# Shaping an antibody against CcmA

A glutamate on a loop of the target lies where both antibody chains meet, within reach of an asparagine, an arginine and a tyrosine. The target is the cell shape determination protein CcmA from Halalkalibacter, possibly a single domain of it, and the binder is an antibody Fv.

Target sequence: MNMISTNGQEEDMVIECDTLLTGTFNGNLTVLPGAKLCLDALLHGDLYLKKNSIVTIQSTIVGNIYNEGARVELMGLVEGEMIEV

Starting design: VH: DVQLQESGPSLVKPSQTLSLTCSVTGDSIKRGAWSWIRKFPGNRLEYMGYVWNDTITFYNPSLKSRISITRDTSKNQYYLDLNSVTTEDTATYYCANNRLNYWGQGTLVTVSA VL: DIVLTQSPATLSVTPGNSVSLSCRASQSIEDGLHWYQQKSHESPRLLIKYADELESGIPSRFRGRGRGTRFRLSINSVETEDFGMYFCQQGYTLPLTFGGGTKLEIK

Computed backbone of the complex, before any changes:
């Protein structure tokens, strides 16, 4: 399990394996098939979820979630929309 | 131009259910989360919860199982039900959008015997 | 729950002077701190989002700063329309929580 703590760097990231993300993330996230993301970070960006990915959201997403058939456990707030793609 | 407006009774007796309606114009309640917040006498604000769709809600644990937030997308309205009220539930109740940048005008609900 | 502590409780100022209001969080909330103004008989009005981003339509004399646990709202050259209550609110994690408020009043 990757444990990543970010401090607001502006870059996009691809989650390829089970990951815990904390802190502040400025950028878009993509979660690949088979990966699980525990998002405990304030996300200034959009979240792209591929088919057969899993995300647990424990803080706030400022942007949108683009969901291609992932399992989403929402325990936080999404200020944008959840869009099925 | 999103506008929200609370409506409902201004006086509720203890042990009854407080029921409020938020009417939304200028945006569809199908998009995003829609919130209720209350302000007690003495300027204490409490976030009560949100409804997102028919299955995704959040309720503040401080309200335990007394709270229910629902919506009717055909009327573009969402609702607050607060069961078993006491005088400590006397507050001004606000509805607000997901970003909390649009608020209703607020409605004072007094709980009194 | 994250506790937000605002100080001072009351701040008296002569119009034209500048003020700074403080909000302290019981744990890090990153930049997830928002500021609201509430005048008598009105709903809260969002001023600053995410610590330092000015909401559309808010005068530039309002400025926010901070990160982590310590945040400030500055009002440069206070105008008579600025008197009222000011609340901070954390939007980092649920339940969302508010500070106890600072009353800005005329000296």

All structures and binding outcomes here are computer predictions, not measurements. Antibody residues are marked VH or VL and numbered sequentially along each chain; unmarked residues belong to the target.

## Step 1: VL position 31

What is the expected affinity change for VL Asp31→Tyr? A large decrease. In CDR-L1, the aspartate hydrogen-bonds to the target's His44. With tyrosine, no reliable bound arrangement emerges, so a poor fit for the bulky ring is only an inference. The starting design stays.

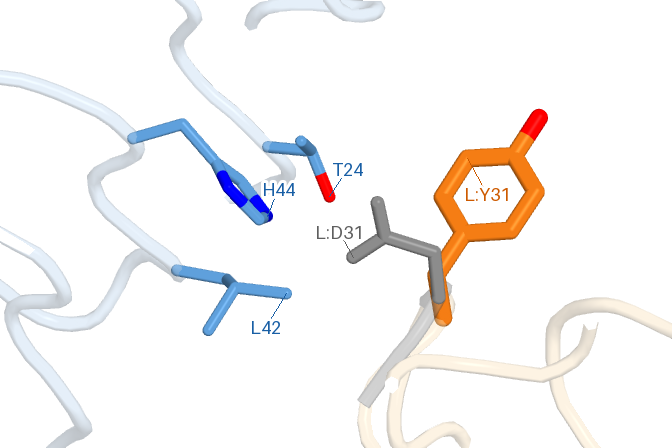
VL Asp31→Tyr, with the old side chain in gray, the new one in orange, and target Thr24, Leu42 and His44 in blue. Throughout, dashed lines are the polar contacts of just the one model drawn; only those that persist from model to model count as bonds in the text.

## Step 2: VH position 50

In predicted binding, is VH Tyr50→Arg an improvement or a regression? A severe regression. This CDR-H2 tyrosine rests against Leu77 and hydrogen-bonds to the Gly76 backbone. A flexible, charged chain may suit that nonpolar neighbor poorly, though the new complex is too uncertain to show it. Tyrosine remains.

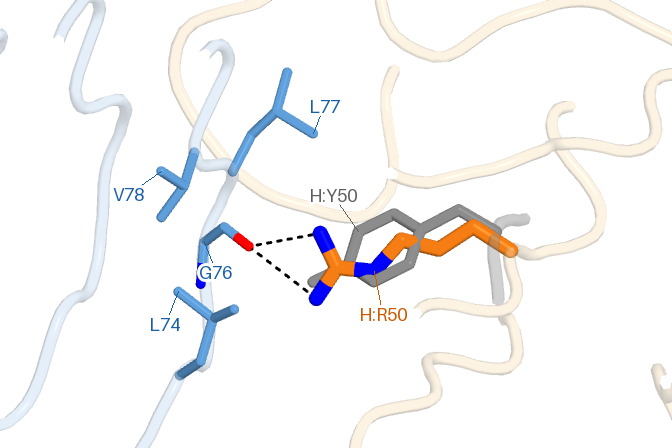
VH Tyr50→Arg beside target Leu74, Gly76, Leu77 and Val78.

## Step 3: VL position 92

Consider VL Tyr92→Arg. Does it raise, lower or preserve modelled binding? It raises it. This CDR-L3 residue still touches Leu42 and bonds to Thr60 through its own backbone. Arginine also reaches Asp40, adding a salt bridge and a hydrogen bond to its backbone. That pairing plausibly explains the gain, and arginine is carried forward.

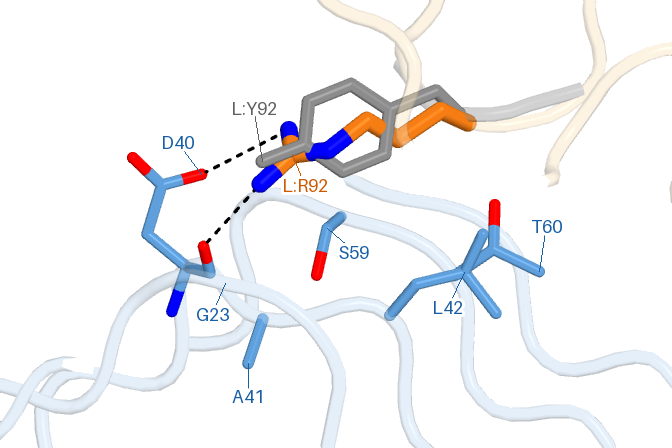
VL Tyr92→Arg with target Asp40, Leu42, Ser59 and Thr60.

## Step 4: VH positions 33, 56, 98 and 99

Do VH Ala33→Gln, Ile56→Tyr, Asn98→Pro and Arg99→Lys give the target a stronger predicted partner than the best design so far? No, a roughly equivalent one. The glutamine in CDR-H1 bonds to the Val78 backbone, and the tyrosine in CDR-H2 extends from Leu74 to Val72 and Met82. In CDR-H3, however, proline and lysine only graze Glu79, giving up hydrogen bonding and a salt bridge there, although VL Lys49 now pairs with it. Gains and losses may cancel, and the set is dropped.

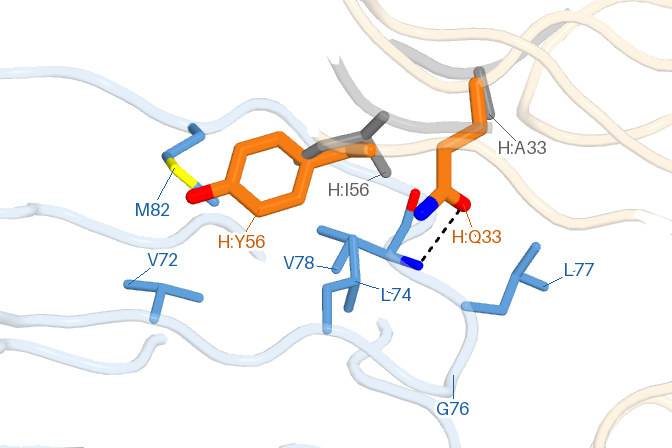
VH Ala33→Gln and Ile56→Tyr with target Val72, Leu74, Leu77, Val78 and Met82.

## Step 5: VH position 33 and VL position 53

Would VH Ala33→Gln with VL Glu53→Arg count as affinity maturation? No, predicted affinity stays about flat. Where alanine only brushes Leu77, glutamine lies against Leu77 and Val78 and bonds to the latter's backbone. The CDR-L2 arginine just reaches His44, and VL Lys49 again pairs with Glu79. The added contacts do not explain the flat result, and neither substitution is kept.

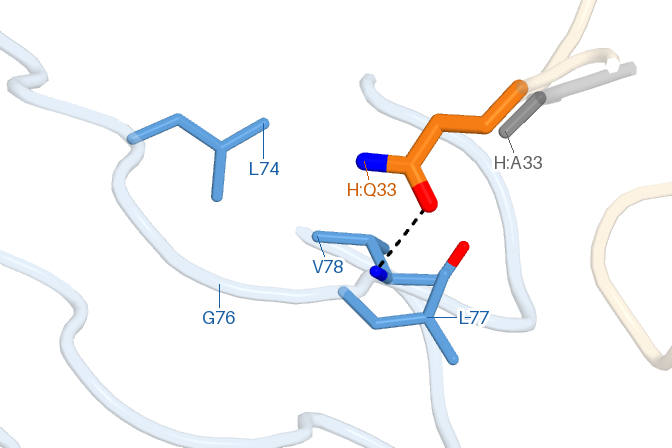
VH Ala33→Gln near target Leu74, Gly76, Leu77 and Val78.

## Step 6: VH position 56

What affinity change is expected from VH Ile56→Tyr alone? An increase. Isoleucine touches Leu74, while the broader ring covers Met82 too, probably burying more nonpolar surface. Although VL Tyr50 loses its packing against Glu79, the substitution is kept. Its companions in step 4 apparently offset its benefit.

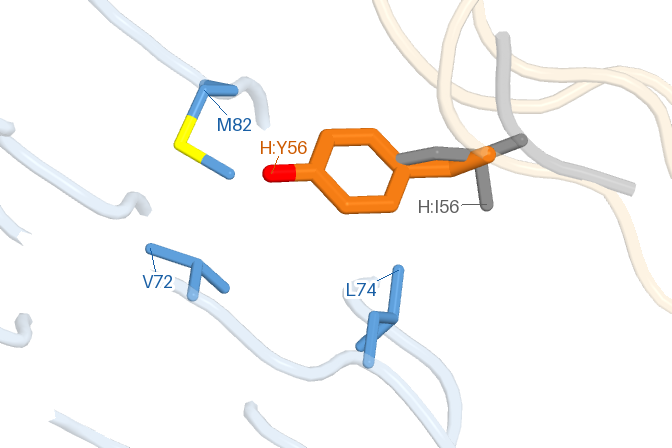
VH Ile56→Tyr with target Val72, Leu74 and Met82.

## Step 7: VH positions 32 and 33

Are VH Gly32→Lys and Ala33→Gln an improvement or a regression in computed binding? An improvement. Lysine lies along Glu81, which glycine scarcely reaches, and the glutamine bonds to the backbone of Gly76 and Val78. Nearby, VH Arg31, Tyr56 and Asn98 gain bonds to the target backbone, while VH Arg99 loses its bond to Val62 and VH Arg31 its salt bridge. The CDR-H1 pair may seat the target loop better. Both are carried forward, and neither can take sole credit.

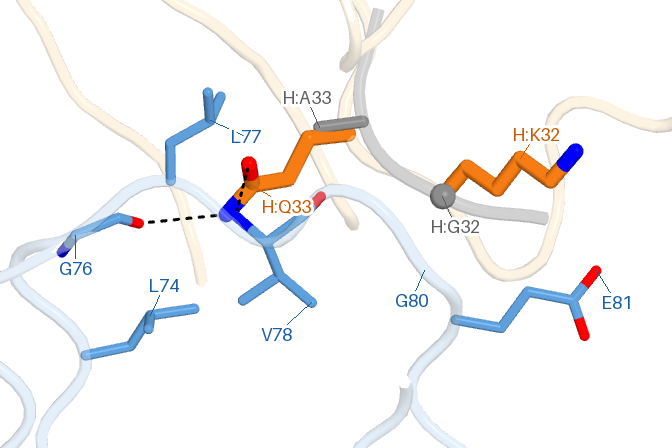
VH Gly32→Lys and Ala33→Gln with target Gly76, Leu77, Val78 and Glu81.

## Step 8: VL position 93

Consider VL Thr93→Val. Does it raise, lower or preserve predicted binding? It preserves it. Both similarly sized side chains merely skim Gln58 and Thr60, so the hydroxyl seems to matter little. A new bond from the VL Arg92 backbone to Ser59 brings no clear benefit, and threonine stays.

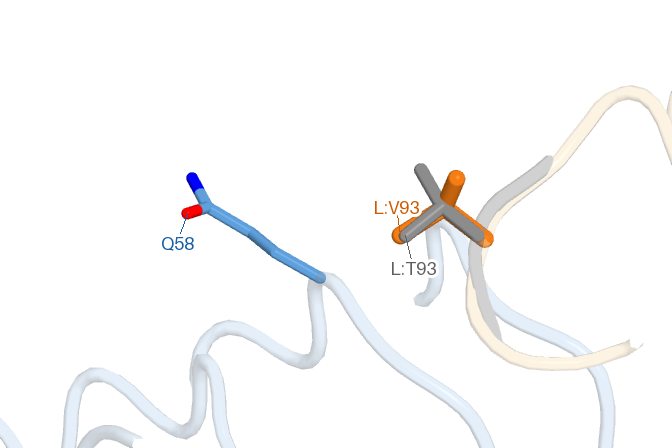
VL Thr93→Val near target Gln58.

## Step 9: VH position 50

Does VH Tyr50→Leu give the target a stronger modelled partner? No, a weaker one. Leucine cannot make the side-chain hydrogen bond to Gly76 and hardly reaches Leu74 or Leu77. Some contacts form elsewhere, but VH Tyr56 loosens and VL Asp31 lets go of His44. Together with step 2, this suggests that tyrosine's shape helps position its neighbors, and it is retained.

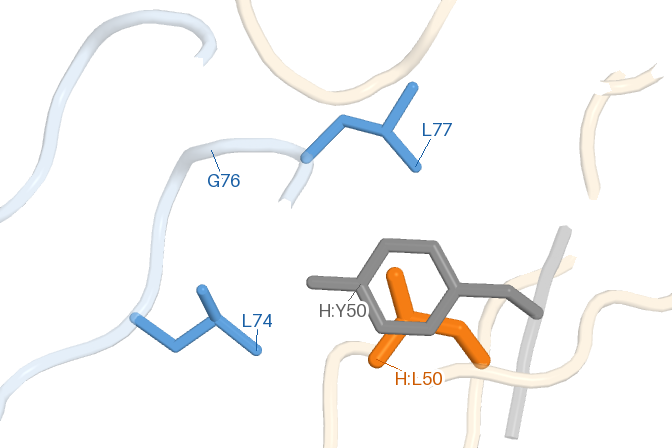
VH Tyr50→Leu beside target Leu74, Gly76 and Leu77.

## Step 10: VH position 52 and VL positions 31, 53 and 92

Would VH Trp52→Leu with VL Asp31→Glu, Glu53→Arg and Arg92→Leu mature affinity? Yes, predicted affinity rises. The longer VL Glu31 keeps the His44 bond and reaches Thr24 and Leu42. VL Leu92 gives up Asp40 but lies against Leu42, its backbone bonding to Ser59 and Thr60. VL Arg53 grazes His44, while VH Leu52 retains only Met82 from the tryptophan's broad footprint.

Elsewhere, salt bridges join VH Arg31 to Glu81 and VL Lys49 to Glu79, and VH Tyr50 loses its Gly76 bond, which thus seems dispensable. All four substitutions are carried forward, their separate effects unresolved.

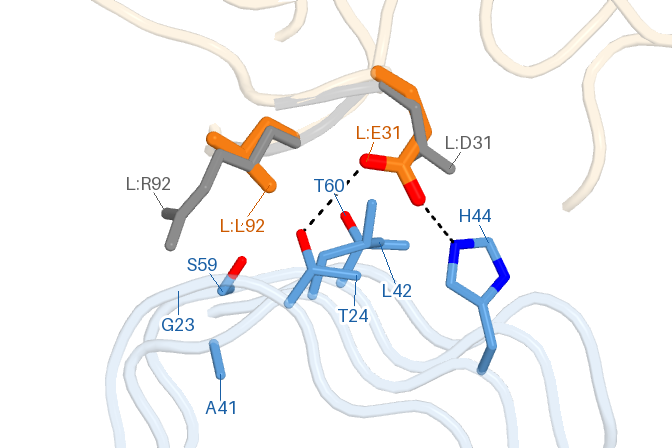
VL Arg92→Leu and Asp31→Glu with target Thr24, Leu42, His44, Ser59 and Thr60.

## Step 11: VH positions 31, 56 and 99 and VL position 31

What is the expected affinity change for VH Arg31→Ala, Tyr56→Glu and Arg99→Tyr with VL Glu31→Asp? A steep decrease. Alanine keeps the backbone bond to Met82 but loses Glu81 and Ile83. VH Glu56 puts a charge by the nonpolar Val72 and Leu74 and hardly engages them. VH Tyr99 still touches Glu79, though the VL Lys49 salt bridge disappears, and VL Asp31 holds only His44. Any of these losses could contribute, and the set is discarded.

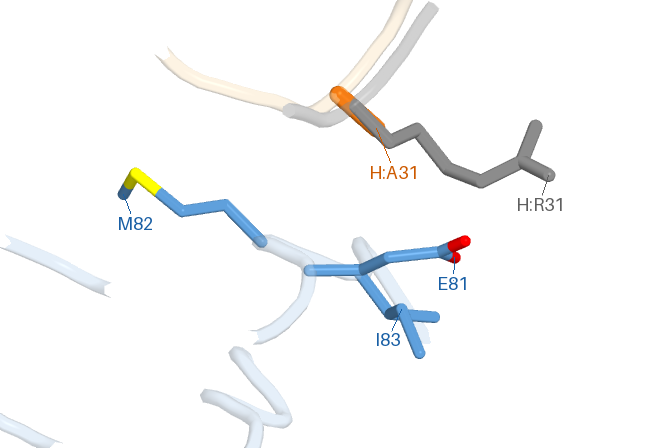
VH Arg31→Ala with target Glu81, Met82 and Ile83.

## Step 12: VL positions 31, 32, 92 and 93

Against the best design so far, are VL Glu31→Phe, Gly32→Gln, Leu92→Trp and Thr93→Ile a predicted improvement or a regression? A regression. Phenylalanine loses the bonds to Thr24 and His44, neighboring VL Glu30 disengages, and tryptophan gives up Leu42 and Thr60. Glutamine adds bonds to Ser59 and Thr60, apparently too little compensation, while isoleucine stays peripheral. None is kept.

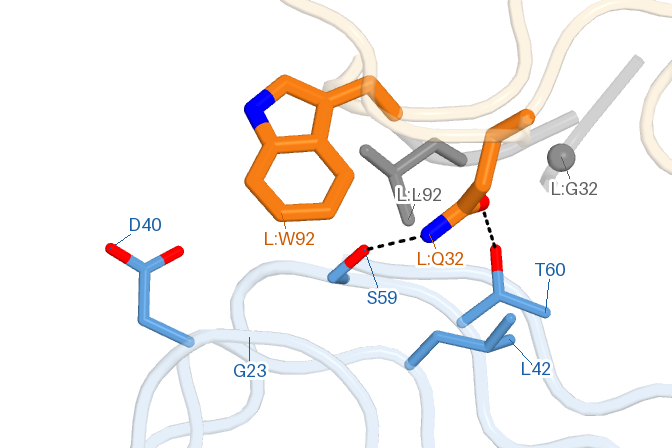
VL Leu92→Trp and Gly32→Gln with target Asp40, Leu42, Ser59 and Thr60.

## Step 13: VH position 98 and VL positions 31, 53 and 94

Consider VH Asn98→Arg with VL Glu31→Leu, Arg53→Val and Leu94→Met. Do they raise, lower or preserve computed binding? They lower it sharply. VH Arg98 keeps bonds to the Glu79 and Gly80 backbone but loses Val78. VL Leu31 and Val53 make no lasting contact, and VL Lys49 releases Glu79, although VL Met94 gains Leu77. Losing the polar bonds at VL position 31 is a plausible cause, but is not isolated here. The set is dropped.

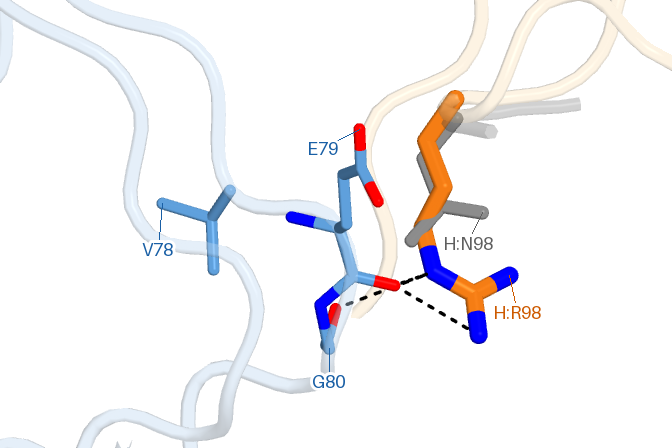
VH Asn98→Arg with target Val78, Glu79 and Gly80.

## Step 14: VL position 91

Does VL Gly91→Asn give the target a stronger predicted partner? No, a comparable one. This CDR-L3 position keeps its backbone bond to Thr60, and asparagine adds a hydrogen bond to Glu79. Meanwhile VL Lys49 loses Glu79 and VH Tyr56 its bond to Val72, suggesting an even trade. Glycine stays.

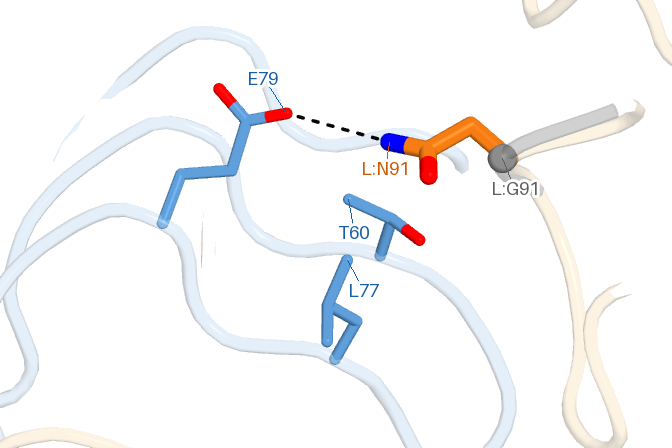
VL Gly91→Asn with target Thr60, Leu77 and Glu79.

## Step 15: VH position 56

Would VH Tyr56→Trp be an affinity-maturing substitution? No, modelled affinity stays about level. Both rings cover Val72, Leu74 and Met82, and both residues bond to the Val72 backbone. Tyrosine seems large enough for this patch and remains.

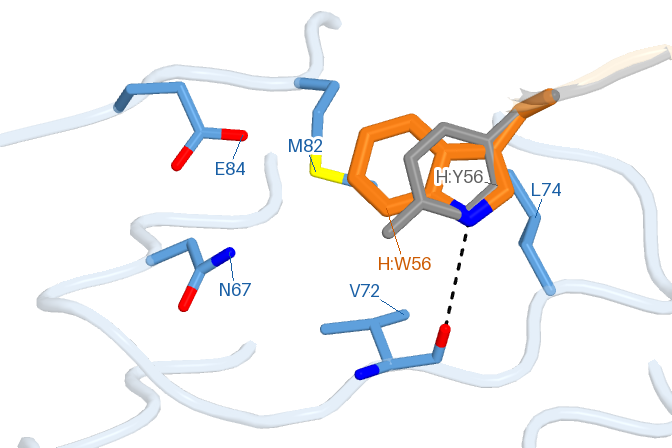
VH Tyr56→Trp with target Val72, Leu74 and Met82.

## The resulting design

The best design overall comes from step 10 and is predicted to bind far better than the start, with a confidently modelled interface. It carries VH Gly32→Lys, Ala33→Gln, Trp52→Leu and Ile56→Tyr, plus VL Asp31→Glu, Glu53→Arg and Tyr92→Leu.

Final design: VH: DVQLQESGPSLVKPSQTLSLTCSVTGDSIKRKQWSWIRKFPGNRLEYMGYVLNDTYTFYNPSLKSRISITRDTSKNQYYLDLNSVTTEDTATYYCANNRLNYWGQGTLVTVSA VL: DIVLTQSPATLSVTPGNSVSLSCRASQSIEEGLHWYQQKSHESPRLLIKYADRLESGIPSRFRGRGRGTRFRLSINSVETEDFGMYFCQQGLTLPLTFGGGTKLEIK

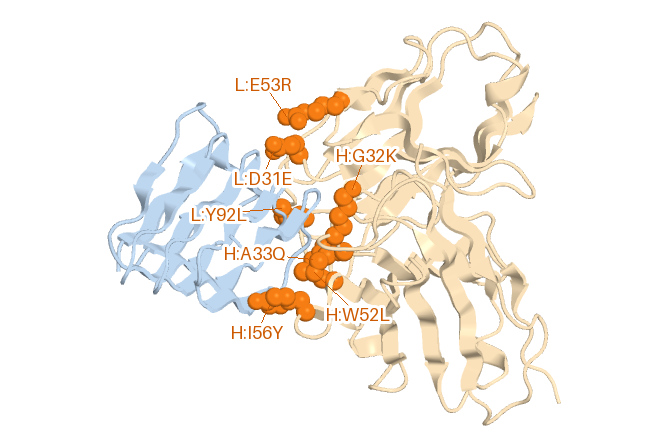
The whole final complex, with the target in pale blue, the binder in pale orange and side chains that differ from the start as orange spheres.

## What does CcmA want from a binder?

The predictions favor an aromatic ring at VH position 56, over the target's Val72, Leu74 and Met82, and tyrosine at VH position 50. Along the loop from Gly76 to Gly80, the favored design bonds to the target backbone through the amides VH Gln33 and Asn98, though the glutamine appears in a gain only alongside VH Lys32. Basic side chains surround the target's acids, with VH Arg31 and Lys32 at Glu81, and VH Arg99 and VL Lys49 at Glu79.

On the VL side, the predictions favor an acidic residue at position 31 that bonds to His44, with glutamate also reaching Thr24. VL Tyr50, never varied, spans Leu42, His44, Val62 and Glu79. VL positions 91 and 92 hold Thr60 through their backbone, and the latter accommodates either arginine reaching Asp40 or leucine against Leu42.

The predictions argue against arginine or leucine at VH position 50 and tyrosine at VL position 31. Less directly, combined substitutions warn against other nonpolar residues at VL position 31, an acid at VH position 56, and trimming away the side chain of VH Arg31.